# Substitutions in a nanobody designed against UPF0235 protein RUI03_01760

The starting design is a nanobody (VHH) modelled against the UPF0235 protein RUI03_01760 from Parvularcula sp. LCG005. All structures and outcomes here come from computation, with no measurement of binding.

Target sequence, possibly one domain of the protein: MPDRTVFLRVTPGASRNAVGGVWIEPGGQRRLVVRVTTAPEKGKANDAVIKILARYLGVSKSSLTIEAGETDRNKRLRMTGLSDDAVARLNAAMSDE

Starting nanobody: QVQLVESGGGLVQAGGSLRLSCAASGSTFSIALMGWYRQAPGKQRDFLAVITRRGNAFYADSVKGRFTISRDNAKNTAYLQMNSLKVEDTAVYYCAALLRGELFPNYWGQGTQVTVSS

Here is the predicted structure of the unmutated complex.
């Protein structure tokens, strides 16, 4: 399966972990919303984001790499080796509400 | 708190069609995704299709063009229309639901057998 790049908007300090919804930057970039219960401190959410997305997609954490925005709520993520199920769930999470 | 019941399985000749239904009950307003999977004897469970509450559908490559997932939110029911059936489609077909706010589908039906004869 080909690699994918996904742009994320991370909401730290949320009441629960969740994946879904789209946040649109002022310039129009669409970002998948990931909510994590981890406190909003620089860099501390990254392990939680990887863990939560890996669970949501049914993939290993090693398939997911944060390539940009390590200390920013706006992150760029690389995904490798996604199954059809994982791709379908990713696309569903990115679709309109 | 969601229950899923599949129906519509059975015996069908190759080249034929079959429509599966998955009726959801319980806390159905919380269902974000409904999906279909299948498992043939001796094989791992395969993903087939998933549909959002708004009706956006996504498919495994192996069934694109032959299978169509649809959803009737008023009836809390998902459907899988299967056309041009092949012997290789023989399997137990499972409905699954993912609730809003959950990370992975935790609600599954008991499955319905589909058998395609040559």

Numbering runs sequentially along each chain and follows no antibody scheme. The nanobody sits mainly on the target's last helix, with framework residues Tyr37 and Phe47 near target Asp84 and Asp85, and CDR2 lying along the stretch from Ala88 to Glu97. CDR3 reaches a neighbouring patch formed by target Ala18, Ile52, Arg55 and Tyr56.

Each step changes the reference, meaning the best design so far.

## 1. L98V

What happens when Leu98 in the binder's CDR3 becomes valine?

Result: The variant ranks far worse. Leu98 rests against target Tyr56, whereas the valine variant cannot be placed reliably. Valine branches closer to the backbone, so it may not meet the ring as leucine does.

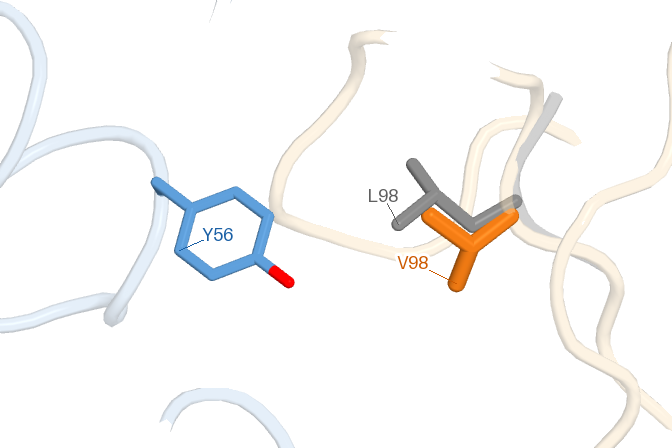
L98V is shown near target Tyr56, with the old side chain gray, the new one orange and target residues blue. The close-ups each come from a single predicted structure, whose polar contacts are dashed; some don't hold up in repeat predictions, and the text doesn't count them.

## 2. T52I

How does isoleucine fare in place of Thr52 in the binder's CDR2?

Result: Predicted affinity falls sharply. Thr52 lies against target Ala92, and with isoleucine the binding arrangement becomes uncertain. The larger side chain may crowd the helix, or the threonine hydroxyl may be missed.

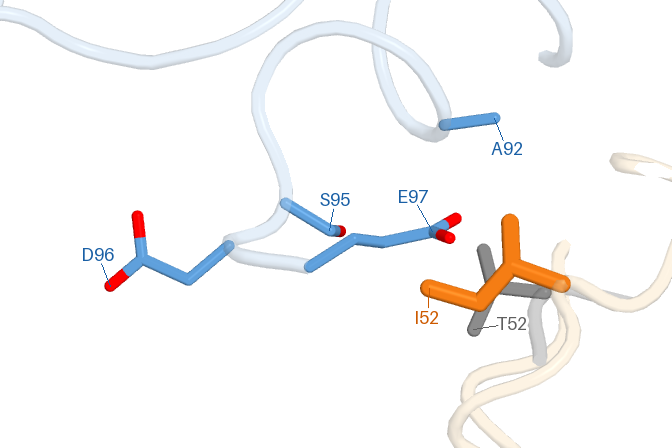
T52I is shown with target Ala92, Ser95, Asp96 and Glu97.

## 3. T52F

What does phenylalanine do at the same binder position?

Result: Predicted binding is greatly reduced. The threonine's contact with target Ala92 again gives way to an uncertain complex. Both replacements are larger and less polar, which suggests a need for a small residue here.

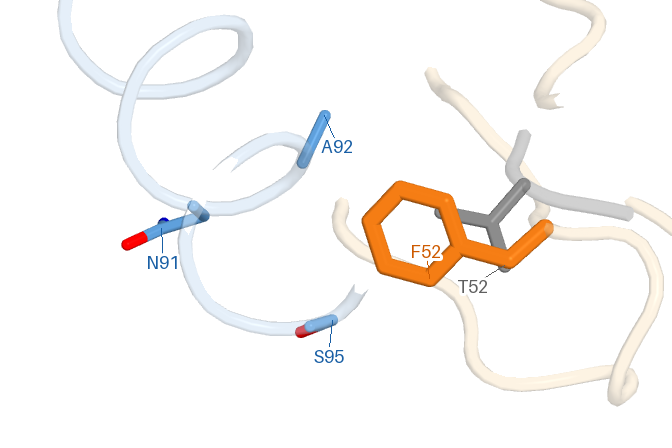
T52F is shown with target Asn91, Ala92 and Ser95.

## 4. N56T

What follows from exchanging the binder's CDR2 Asn56 for threonine?

Result: Predicted binding is essentially unchanged. Asparagine sits against target Ser95, which threonine only grazes, so this contact seems to contribute little at this stage. The reference keeps Asn56.

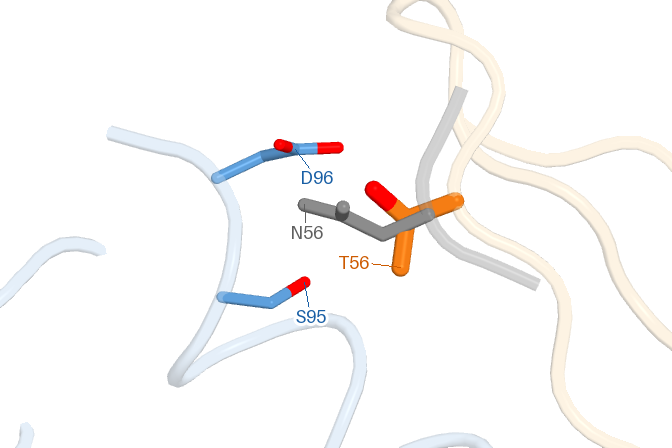
N56T is shown with target Ser95 and Asp96.

## 5. L103D

How does the design respond when the binder's CDR3 Leu103 becomes aspartate?

Result: It ranks better and becomes the reference. Leucine contacts target Ala18, Ile52 and Arg55, while Asp103 has a backbone hydrogen bond to Arg55. The nanobody shifts, bringing its Phe104 against target Ala18, Val19 and Ile52. Binder Leu33, Arg54 and Ala60 lose their respective contacts with target Ala92, Glu97 and Asp84.

The gain plausibly comes from placing an acid near the positive arginine while an aromatic ring takes over the nonpolar patch.

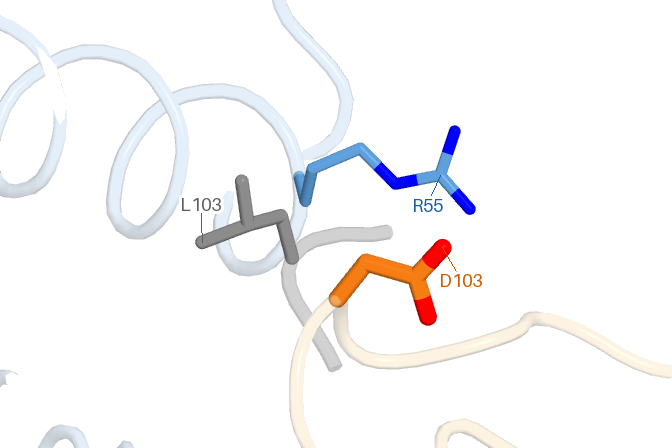
L103D is shown beside target Arg55.

## 6. L33F

What is the effect of phenylalanine in place of Leu33 in the binder's CDR1?

Result: The substitution is predicted to destabilize the complex severely. Leu33 now touches target Tyr56, but the variant has no dependable placement. A rigid ring may be too bulky for this space.

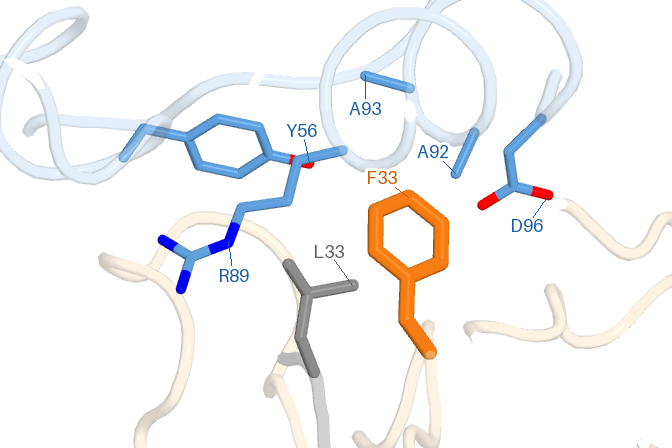
L33F is shown with target Tyr56, Arg89 and Ala92.

## 7. F104L

What happens when the binder's CDR3 Phe104 becomes leucine?

Result: Predicted affinity decreases steeply. Phe104 spans target Ala18, Val19, Ile52 and Tyr56, and with leucine the model cannot settle on an arrangement. Covering this patch probably takes a broad aromatic ring.

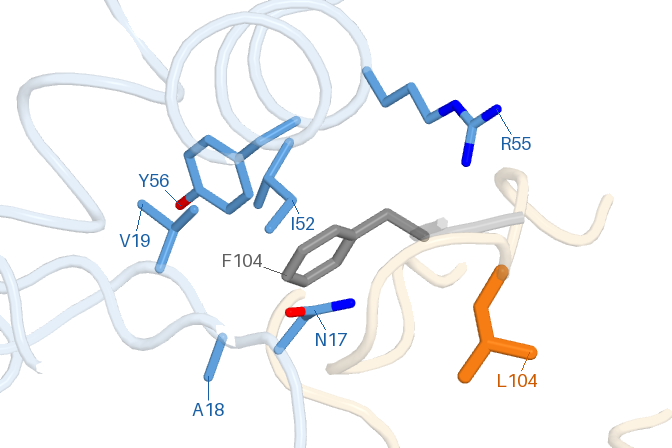
F104L is shown with target Ala18, Val19, Ile52 and Tyr56.

## 8. N106Q

How does glutamine compare with Asn106 in the binder's CDR3?

Result: Predicted affinity rises, and Gln106 is carried forward. Asparagine only brushes target Arg89, whereas glutamine forms a hydrogen bond with it. The extra methylene likely brings the amide within reach.

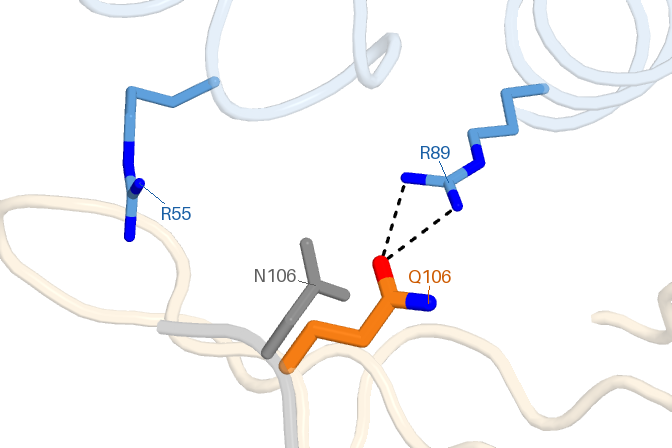
N106Q is shown with target Arg55 and Arg89.

## 9. Q106W

What does tryptophan do in place of the binder's Gln106?

Result: The variant ranks worse, so glutamine stays. Tryptophan leans on target Arg89 without the hydrogen bond, and binder Leu33 loses its own contact with that arginine. A well-placed acceptor seems more useful here than added surface.

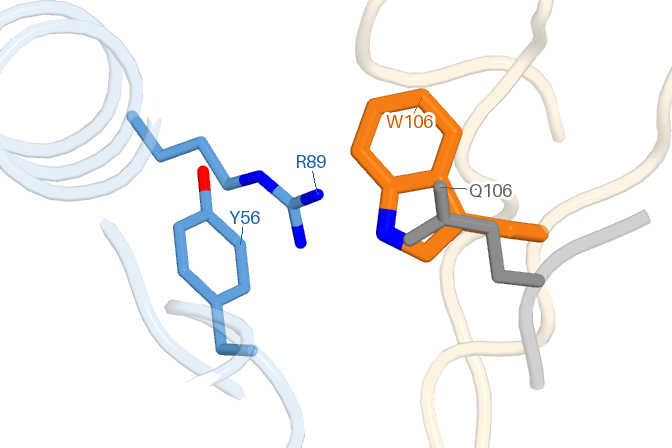
Q106W is shown with target Tyr56 and Arg89.

## 10. L33F

How does phenylalanine at binder position 33 fare with Gln106 present?

Result: Predicted binding is again greatly reduced. Leu33 contacts both target Tyr56 and Arg89 in this reference, while the variant's placement is unreliable. The repeat supports the inference that a ring fits poorly here.

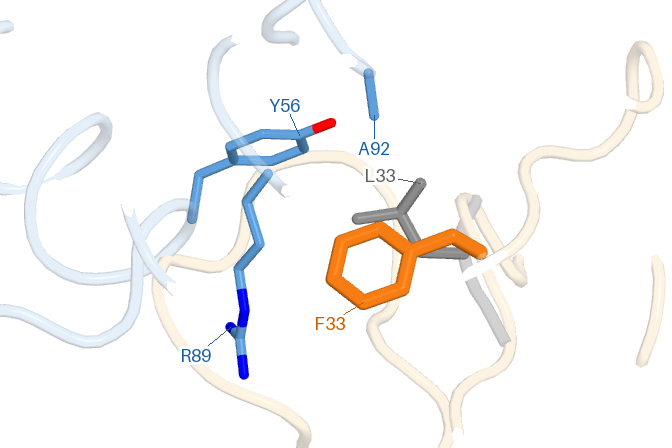
L33F is shown with target Tyr56, Arg89 and Ala92.

## 11. D103S

What follows when the binder's Asp103 becomes serine?

Result: Predicted affinity drops a long way. In this reference, Asp103 lies against target Arg55 and makes a salt bridge as well as the backbone hydrogen bond. The serine variant yields no trustworthy complex, perhaps because it lacks the negative charge.

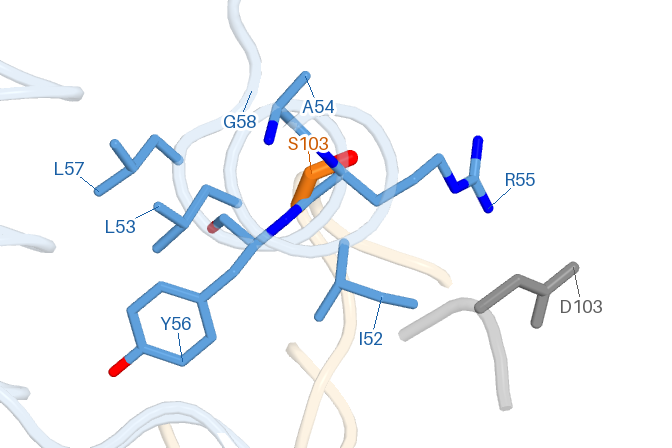
D103S is shown with target Ile52, Arg55 and Tyr56.

## 12. F58S

What is the effect of replacing Phe58 in the binder's CDR2 with serine?

Result: The design ranks far worse. Phe58 covers target Ala88, Asn91 and Ala92, and without it the nanobody's position is uncertain. Small, polar serine probably leaves this alanine-rich helix face uncovered.

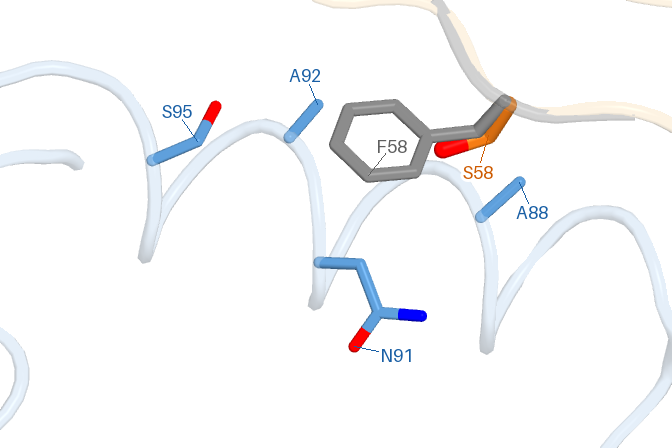
F58S is shown with target Ala88, Asn91, Ala92 and Ser95.

## 13. D103G

How does glycine fare in place of the binder's Asp103?

Result: The change is predicted to destabilize the complex strongly. The nanobody shifts, and position 103 trades its interactions with target Arg55 for a backbone hydrogen bond to Arg89. Binder Leu33 and Tyr37 lose their links to Arg89, and Leu98 leaves target Tyr56.

Some starting contacts return: binder Leu33 meets target Ala92, while binder Ala60 and the Asp61 backbone engage target Asp84. These apparently fail to compensate, suggesting that aspartate helps hold CDR3 in place.

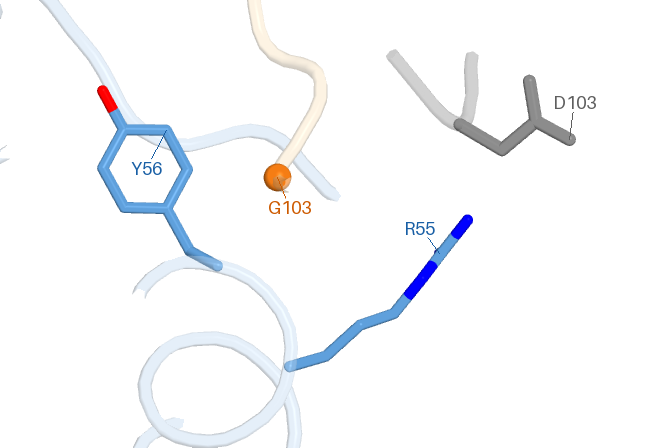
D103G is shown with target Arg55 and Tyr56.

## 14. L98I

What happens when the binder's CDR3 Leu98 becomes isoleucine?

Result: Predicted affinity decreases sharply. Leucine contacts target Tyr56, but its isomer gives no reliable arrangement. Isoleucine and valine both branch at the beta carbon, so shape probably matters more here than size alone.

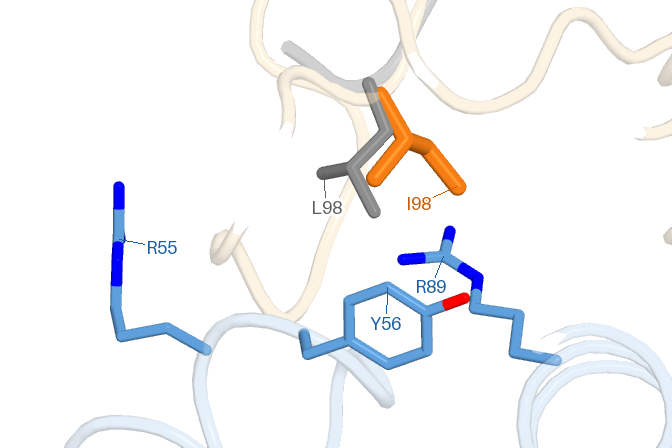
L98I is shown with target Arg55, Tyr56 and Arg89.

## 15. F104Y

How does tyrosine compare with the binder's CDR3 Phe104?

Result: Predicted binding is improved, and the variant becomes the reference. Tyrosine keeps the contacts with target Ala18, Val19, Ile52 and Tyr56 and adds a hydrogen bond to the Val19 backbone. Its hydroxyl likely accounts for the gain by finding a polar partner on the strand.

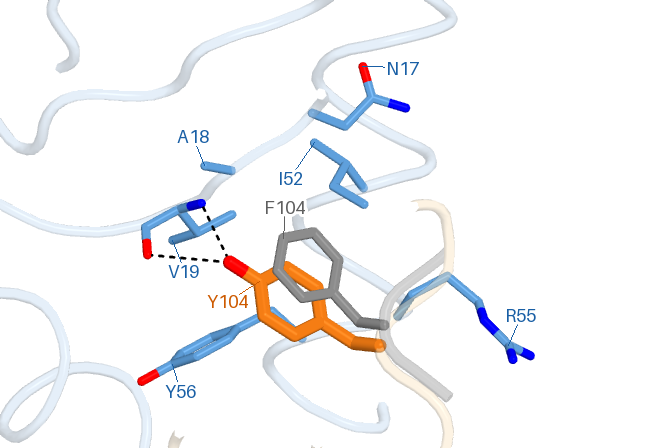
F104Y is shown with target Ala18, Val19, Ile52 and Tyr56.

## 16. D103R

What does arginine do in place of the binder's Asp103?

Result: The variant ranks far worse, and aspartate stays. Asp103 touches target Arg55 and keeps its backbone hydrogen bond, although this reference shows no salt bridge. The arginine variant cannot be positioned with confidence, plausibly because the long positive side chain repels Arg55.

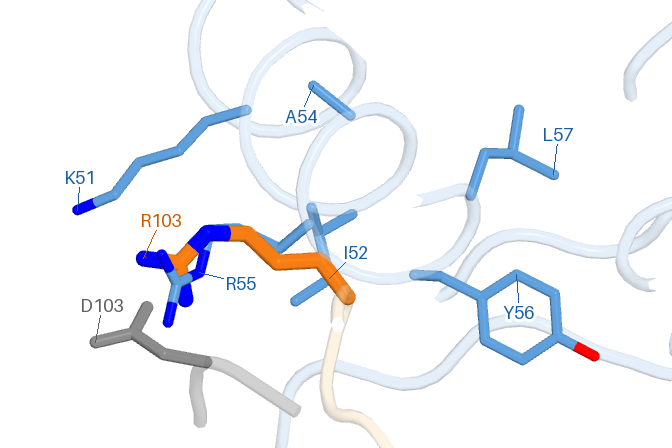
D103R is shown with target Lys51, Ile52, Arg55 and Tyr56.

## The best design

The best design carries L103D, F104Y and N106Q, all in CDR3. It ranks far better than the start, and its interface is predicted with confidence.

Final nanobody: QVQLVESGGGLVQAGGSLRLSCAASGSTFSIALMGWYRQAPGKQRDFLAVITRRGNAFYADSVKGRFTISRDNAKNTAYLQMNSLKVEDTAVYYCAALLRGEDYPQYWGQGTQVTVSS

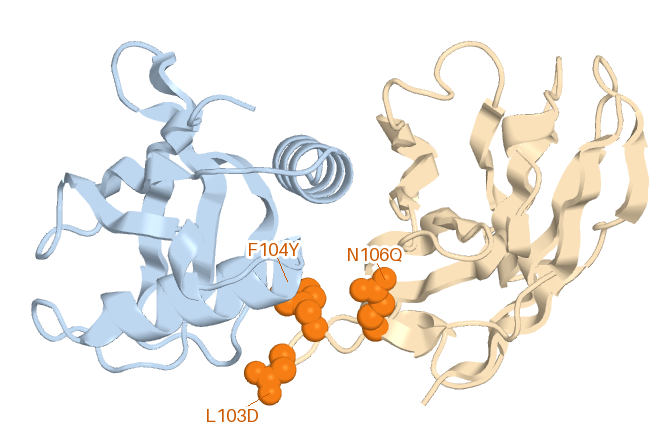
The final complex is shown with the target pale blue, the binder pale orange and side chains that differ from the start as orange spheres.

## What this target wants from a binder

In CDR3, the predictions favor aspartate at 103 beside target Arg55 and glutamine at 106 to hydrogen bond with target Arg89. At 104 they favor an aromatic ring over target Ala18, Val19, Ile52 and Tyr56, preferably tyrosine, which also bonds to the Val19 backbone. Leucines at binder positions 33 and 98 suit target Tyr56.

Along the target's last helix, they favor the binder's small Thr52 against Ala92 and its broad Phe58 across Ala88 to Ser95. Binder Tyr37, Phe47 and Val50 also contact this helix, but are untested, as is binder Asp61, which sits near the like-charged target Asp84. Binder position 56 tolerates asparagine or threonine.

The predictions disfavor larger nonpolar residues at binder positions 33 and 52, beta branching at 98, loss of the ring at 58 or 104, tryptophan at 106, and serine, glycine or arginine at 103.